# A nanobody against eukaryotic translation initiation factor 5B

The target, a segment of animal translation initiation factor 5B: MKAEVAQELKSALSSIRLQERGVFVQASTLGSLEALLEFLRTSSIPYSGIRIGPVVKRDVMKASVMLEHDSQYAVILAFDVKIERDAQDMADHMGVKIFHAN

The starting nanobody (VHH): EVQLVESGGGVVQPGGSLRLSCAASGSIRIDLDMAWYRQAPGKQRELVALINFLDNTRSADSVKGRFTISRVNAKDTVYLQMNSLRPEDTALYYCYMLSFSSHGALEYWGQGTLVTVSS

This is the structural model for those sequences.
Amino acid sequence: MKAEVAQELKSALSSIRLQERGVFVQASTLGSLEALLEFLRTSSIPYSGIRIGPVVKRDVMKASVMLEHDSQYAVILAFDVKIERDAQDMADHMGVKIFHAN
Amino acid sequence: EVQLVESGGGVVQPGGSLRLSCAASGSIRIDLDMAWYRQAPGKQRELVALINFLDNTRSADSVKGRFTISRVNAKDTVYLQMNSLRPEDTALYYCYMLSFSSHGALEYWGQGTLVTVSS
Repeated sequence: MKAEVAQELKSALSSIRLQERGVFVQASTLGSLEALLEFLRTSSIPYSGIRIGPVVKRDVMKASVMLEHDSQYAVILAFDVKIERDAQDMADHMGVKIFHAN
Repeated sequence: EVQLVESGGGVVQPGGSLRLSCAASGSIRIDLDMAWYRQAPGKQRELVALINFLDNTRSADSVKGRFTISRVNAKDTVYLQMNSLRPEDTALYYCYMLSFSSHGALEYWGQGTLVTVSS
């Protein structure tokens, strides 16, 4: 039961097309993630990474790659997720912007 | 809840300038787009200029080169600098915002500020 639900989530996430350059998007649920992605598309804002879960240092490291490509995209949009303190500290140090809403 | 308050409208002669401002207040949110729309009497509301949260901007052809939208980082305020004003720019100017929050994506509108360009 849990393994089947986890596989369905992974499949849904892997079907979402990502751009080579864009912001990173994280949310607590697939539904809220997809809703945010739809509004990003409507606003012509590209996204290059998505994840369900809290913002951790690894996420900041991934987003920081955009600093070398197109620094306006060195951004994490975080909806209804916690941001770990060390992740926030790393983002501030590297110049990755985290925008959050709950 | 989000509230938008415009200011800066008034009466000005052709060729003059005005600076509109719009202050947003309310809950923690992600502001995807902020924009100015206008509506002249008897006409449909039209987009004047838009700025997204990455500070990319676009504007209507009729105002390009004359109007500039901008935002102050870390503040919930958007501006419209209007130069070389013409009588056809006379309209009620509305602040608009598309935001994402715990209530989903919502559009917000100000009550408008009147700009009158006349001799």

The site combined a helical face of the target, including Ala35, Leu36, Phe39 and Ser43, with strand residues such as Val23, Leu77, Phe79 and Phe99. The binder reached it with all three CDR loops. Numbering runs sequentially along each chain, with no antibody scheme. All structures and binding effects here came from calculation, not experiment.

## Around the target's Phe39 and Ser43

The first mutant had phenylalanine in place of Asn52, a CDR2 residue that grazed the target's Ser43 and Ile45. The predicted effect was negative, and no reliable pose emerged. An aromatic ring may have been too bulky for this margin of the site.

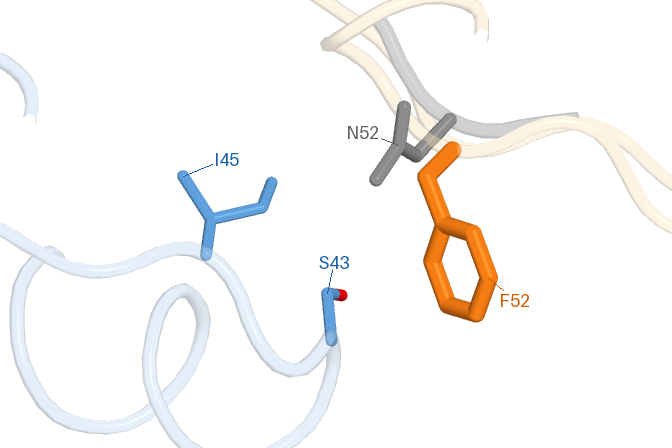
Phenylalanine in place of binder Asn52 near target Ser43 and Ile45, overlaid on the earlier pose, with the old side chain gray, the new one orange and target residues blue. In every panel, a dashed line is a polar contact in that particular model; the text counts only contacts that most of the models share.

In CDR1, glutamate was tried in place of Leu32, which rested against the target's Phe39. This was predicted to diminish binding relative to the starting design, and left the pose uncertain. A carboxylate is costly to strip of water and was probably a poor partner for the ring.

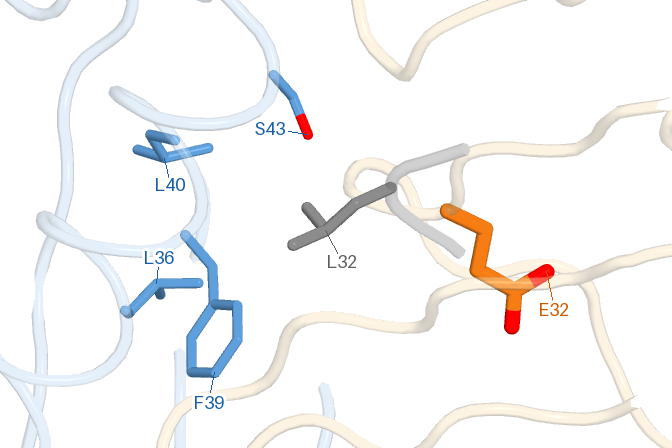
Glutamate in place of binder Leu32 near target Leu36, Phe39, Leu40 and Ser43, overlaid on the earlier pose.

The next mutant combined isoleucine in place of Asn52 with two CDR3 replacements, glutamine in place of Phe100 and isoleucine in place of Ala105. Phe100 had packed against the target's Ala35, Leu36, Phe39 and Phe79, and Ala105 against Phe39. The modelled interaction got weaker, with no dependable pose. Losing the ring was a plausible cause, but the replacements could not be separated.

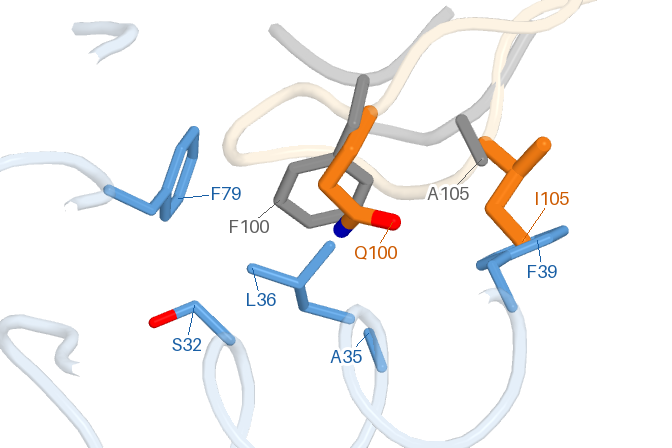
Glutamine in place of binder Phe100 and isoleucine in place of Ala105 near target Leu36, Phe39 and Phe79, overlaid on the earlier pose.

Leucine in place of Ile28, a CDR1 residue that brushed the target's His100 and Ala101, came with arginine in place of Asn52 and serine in place of Phe100. The set was expected to reduce affinity, and its placement was unresolved. Serine would cover little of the nonpolar patch, though either other change might have contributed.

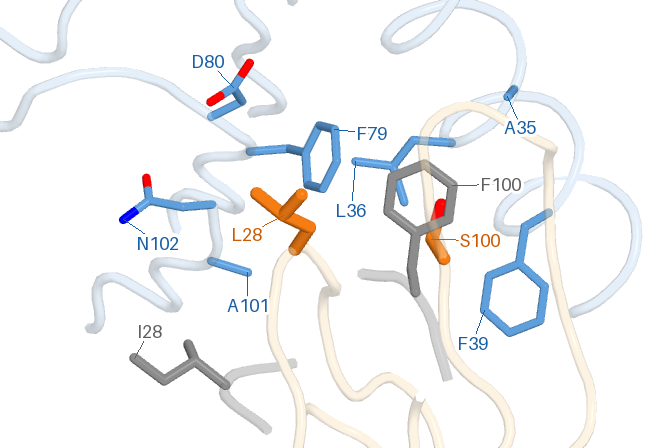
Serine in place of binder Phe100 and leucine in place of Ile28, with target Phe39, Phe79, Ala101 and Asn102.

## CDR3 and the neighbouring CDR1

Proline was then put in place of Ala105, the small CDR3 residue lying against the target's Phe39. It was predicted to boost binding, and this mutant became the running best. Proline kept the same contact. Its ring may have fitted the aromatic surface more snugly, or stiffened the loop in a useful shape.

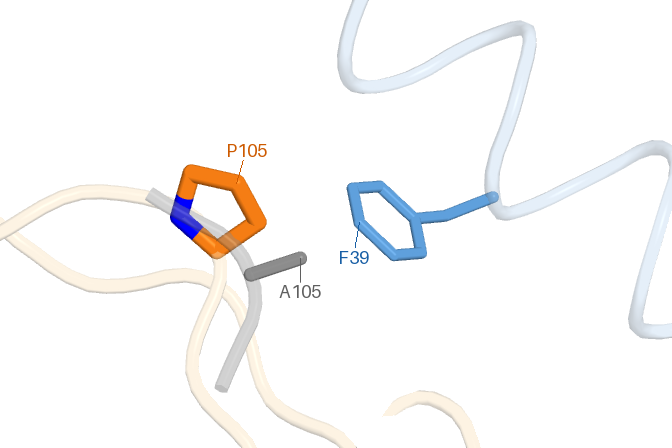
Proline in place of binder Ala105 beside target Phe39.

Glutamate in place of Ser99 altered a CDR3 position with no consistent target contact. Against the new running best, the predicted effect was strongly negative, and the pose could not be settled. Contacts did not explain this; the longer, charged side chain may have disturbed the loop.

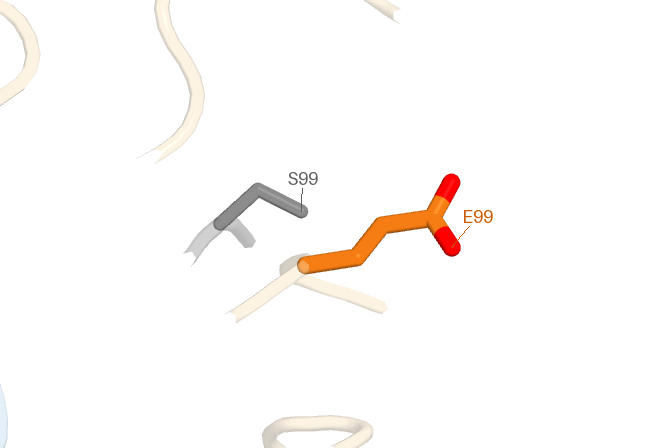
Glutamate in place of binder Ser99, with no target residue near enough to draw.

Another mutant had histidine in place of Arg29, a CDR1 residue that only skimmed the target's His100 and Ala101. The modelled interaction got weaker, and no trustworthy pose was found. Such faint starting contacts offered no clear reason.

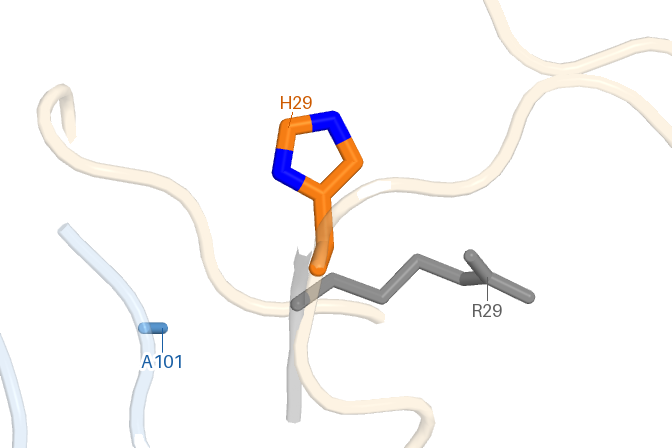
Histidine in place of binder Arg29 near target Ala101.

Serine in place of Ile30 was combined with lysine in place of Arg58 and alanine in place of Phe100. Ile30 had leaned on the target's Ala101, Phe100 had covered the patch around Leu36 and Phe79, and Arg58 in CDR2 had no regular partner. Together they were expected to reduce affinity sharply, and the pose was indeterminate. Shrinking two hydrophobic side chains probably cost packing, but no replacement was isolated.

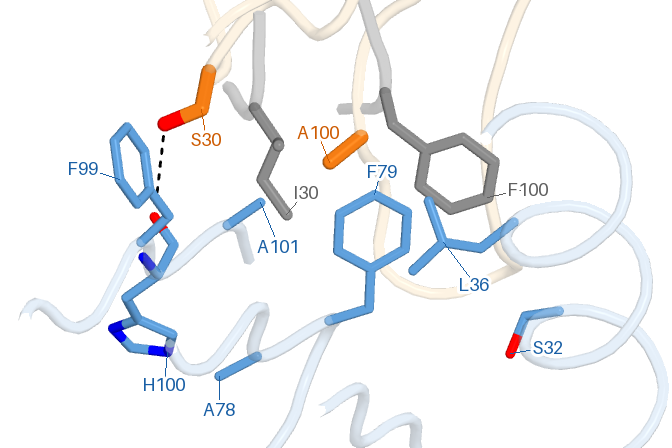
Alanine in place of binder Phe100 and serine in place of Ile30, with target Leu36, Phe79, Phe99 and Ala101.

## The target's strands and adjoining helix

In CDR2, isoleucine was tried in place of Phe53, whose ring sat among the target's Leu40, Ile45, Leu77 and Phe99. The predicted effect was positive, and isoleucine joined Pro105 in the running best. It kept only the Phe99 contact, but the binder's Ile30 gained packing against the target's His100, and Asn56 regained a hydrogen bond to the target's Gln72 seen in the starting design. A smaller side chain may have let the surrounding loops settle better.

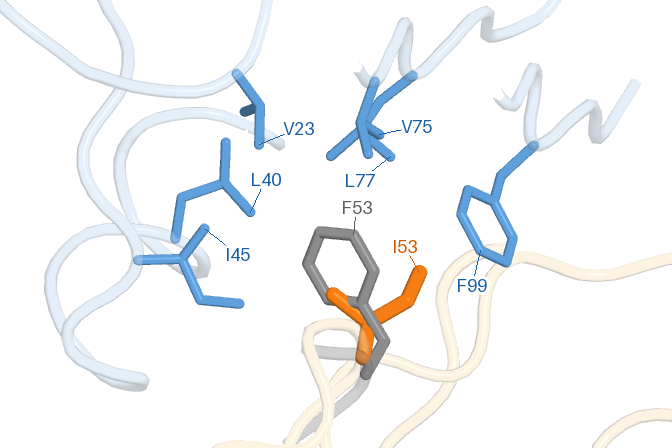
Isoleucine in place of binder Phe53 among target Leu40, Ile45, Leu77 and Phe99.

Valine in place of Leu98 shortened a CDR3 side chain that now lay against the target's Phe39. The replacement was predicted to diminish binding. Valine still touched Phe39, so the contacts alone did not account for the loss; it may have filled the space less completely.

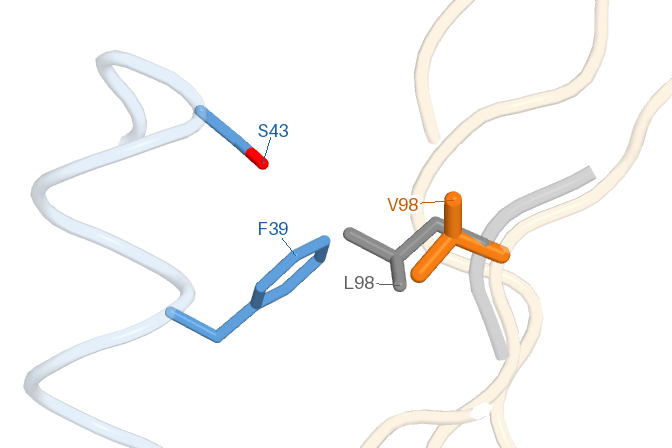
Valine in place of binder Leu98 near target Phe39 and Ser43.

Valine in place of Leu98 was also tested with glycine in place of Asp55 and proline in place of Phe100. Asp55 in CDR2 had no lasting contact, while Phe100 met the target's Ala35, Leu36 and Phe79. The modelled interaction got much weaker, without a credible pose. Valine was already unfavorable alone, but this mutant could not apportion the larger loss.

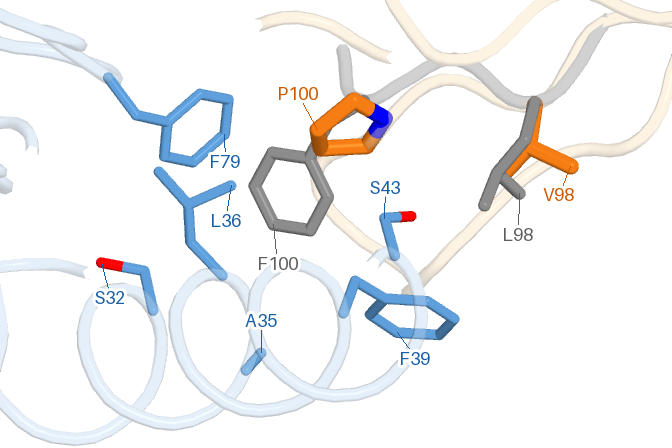
Proline in place of binder Phe100 and valine in place of Leu98 near target Leu36, Phe39 and Phe79, overlaid on the earlier pose.

Proline in place of Phe100 was next tried alone, removing the ring from the target's Ala35, Leu36 and Phe79. This was expected to reduce affinity greatly, and the binder could not be placed with certainty. That replacement was therefore sufficient for a large predicted loss, probably through missing packing, a constrained backbone or both.

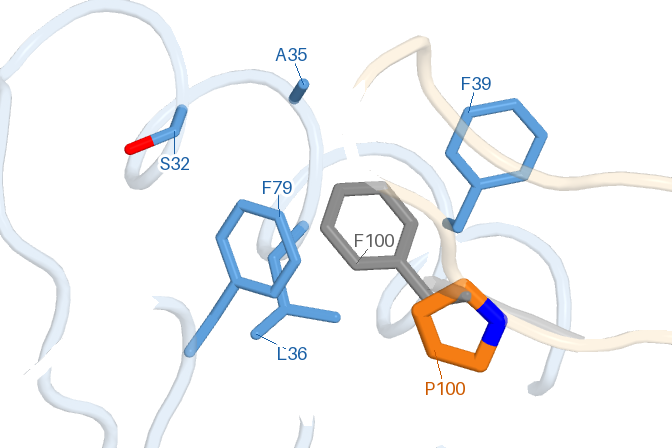
Proline in place of binder Phe100 near target Ala35, Leu36 and Phe79, overlaid on the earlier pose.

Threonine in place of Asp33 changed the CDR1 residue that hydrogen-bonded to the target's Ser43. The predicted effect was negative. Threonine hardly reached Ser43, and although the binder's Phe100 gained contact with Phe39, its Ile30 and Leu32 lost packing against the target's His100 and Leu36, respectively. Aspartate's hydrogen bond likely helped hold CDR1 in position.

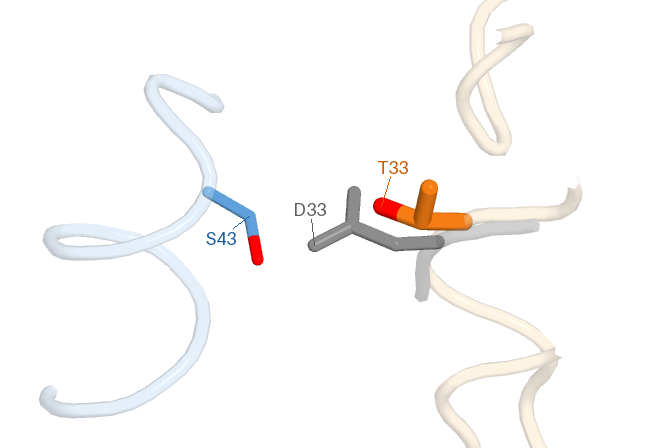
Threonine in place of binder Asp33 beside target Ser43.

## CDR2 and the target's C-terminal end

Tryptophan was put in place of Ile53, which rested on the target's Phe99. It was predicted to diminish binding severely, and gave no convincing pose. With isoleucine also preferred over phenylalanine, the likeliest reading was that room here was limited.

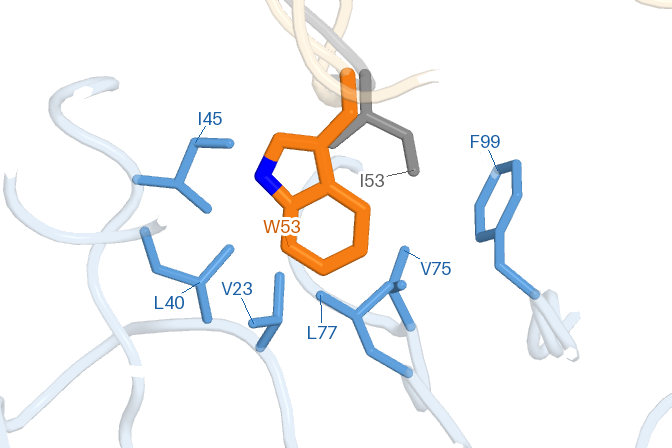
Tryptophan in place of binder Ile53 near target Ile45, Leu77 and Phe99, overlaid on the earlier pose.

Next door, tyrosine in place of Leu54 changed a side chain nestled against the target's Val23, Ile45 and Tyr73. The modelled interaction got far weaker, and the pose was unclear. A long, rigid ring with a hydroxyl may not have fitted where the branched leucine did.

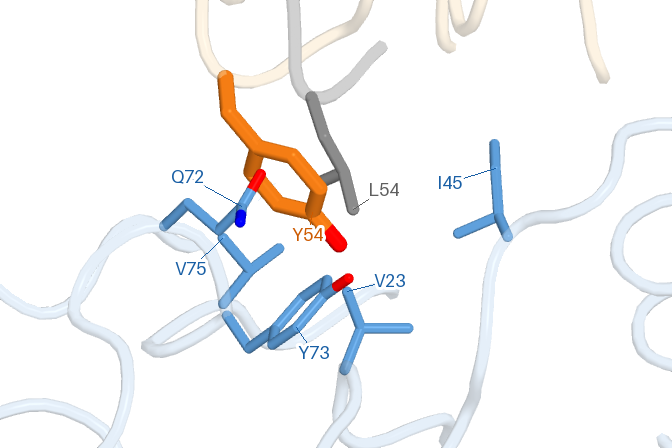
Tyrosine in place of binder Leu54 near target Val23, Ile45 and Tyr73.

One mutant brought together aspartate in place of Ile28, glycine in place of Ser101 and arginine in place of Ser102. Ile28 had grazed the target's His100 and Ala101. Both CDR3 serines had lightly touched its Phe79 and Asn102, and Ser101 also its Ala101. The combination was expected to enhance affinity, and all three were carried into the running best.

Asp28 packed against the target's Asn102 and hydrogen-bonded to its backbone. Gly101 and Arg102 stayed peripheral, while the binder's Ile30 lost contact with the target's His100, and Leu32 with Leu36. The new hydrogen bond was a plausible source of the gain, but none of these replacements was tested alone.

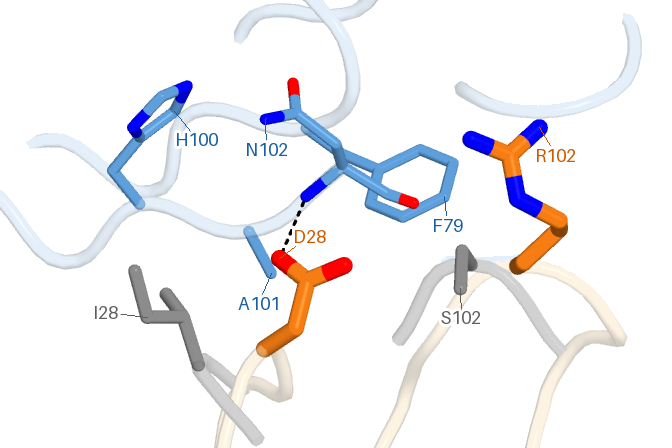
Aspartate in place of binder Ile28 and arginine in place of Ser102, with target Phe79, His100, Ala101 and Asn102.

Glutamate in place of Ser99, which still had no stable partner on the target, was tried on this background. The predicted effect was strongly negative. Glutamate made no steady contact either, but Asp28 lost its hold on the target's Asn102, which instead formed a backbone-to-backbone hydrogen bond with the binder's Arg102. This suggested an indirect effect through loop arrangement.

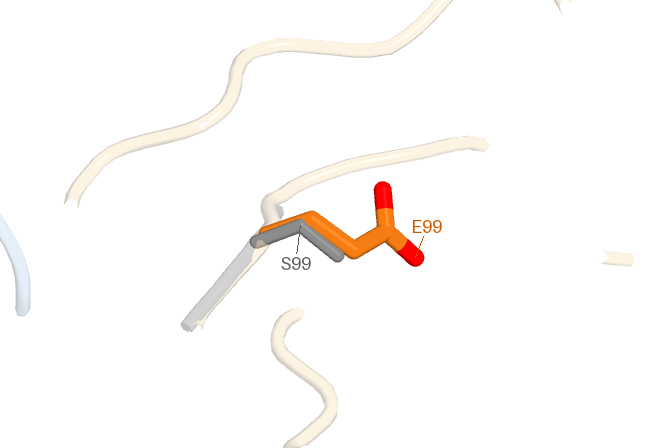
Glutamate in place of binder Ser99, with no target residue within drawing range.

Tryptophan in place of Ile53, still packed against the target's Phe99, was also revisited. It was expected to reduce affinity substantially, and no secure pose resulted. The apparent size limit thus held on both backgrounds.

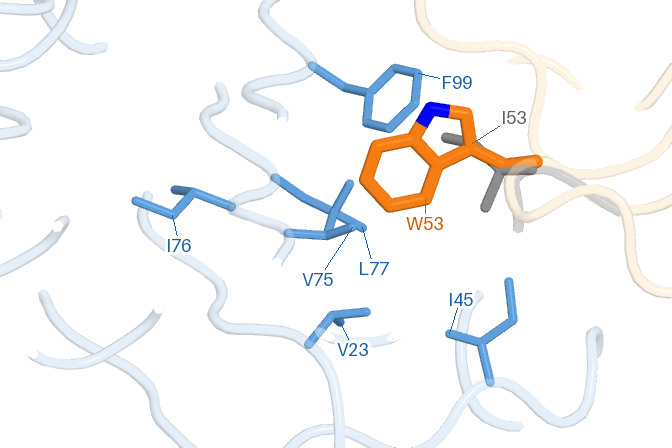
Tryptophan in place of binder Ile53 near target Val23, Leu77 and Phe99, overlaid on the earlier pose.

Arginine in place of Leu54 came with tyrosine in place of Asn56 and tyrosine in place of Phe100. Leu54 had touched the target's Val23 and Tyr73, Asn56 had hydrogen-bonded to Gln72, and Phe100 had spanned Ala35, Leu36, Phe39 and Phe79. The modelled interaction got much weaker, leaving the pose in doubt. Charge on a nonpolar patch, a lost amide or a buried hydroxyl could each have contributed.

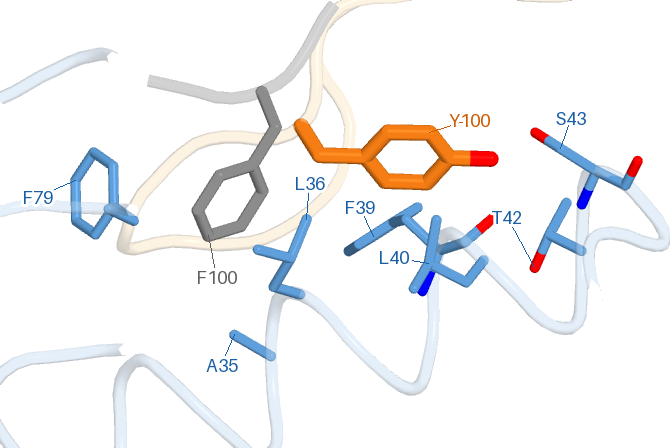
Tyrosine in place of binder Phe100 near target Ala35, Leu36, Phe39 and Phe79, overlaid on the earlier pose.

## The interface as a whole

The best design overall carried Asp28, Ile53, Gly101, Arg102 and Pro105. It was predicted to bind far better than the starting nanobody, with moderate confidence in the modelled interface.

Its sequence: EVQLVESGGGVVQPGGSLRLSCAASGSDRIDLDMAWYRQAPGKQRELVALINILDNTRSADSVKGRFTISRVNAKDTVYLQMNSLRPEDTALYYCYMLSFGRHGPLEYWGQGTLVTVSS

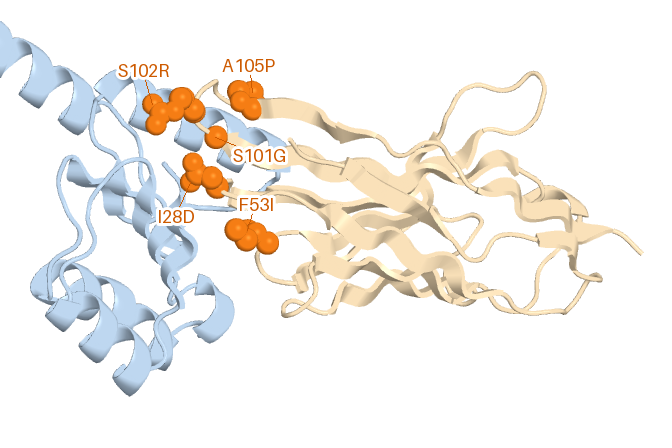
The final complex, with the target pale blue, the binder pale orange and side chains that differ from the start as orange spheres.

The predictions favored hydrophobic cover for the target's helix: phenylalanine at binder position 100 across Ala35, Leu36, Phe39 and Phe79, with leucine at 32 and proline at 105 against Phe39. Leucine was also preferred to valine at 98. Toward the strands they favored branched aliphatic side chains, with the binder's Ile53 on the target's Phe99 and Leu54 on Val23 and Tyr73. The binder's Ile30 packed on Phe99 and Ala101, though it was never changed alone.

Around this core, the favored design hydrogen-bonded through Asp33 to the target's Ser43, Asn56 to Gln72 and Asp28 to the backbone of Asn102; only Asp33 was tested singly. The predictions argued against larger aromatics at binder positions 52 to 54, glutamate at 32 or 99, histidine at 29 and proline at 100, where every mutant lacking phenylalanine fared worse.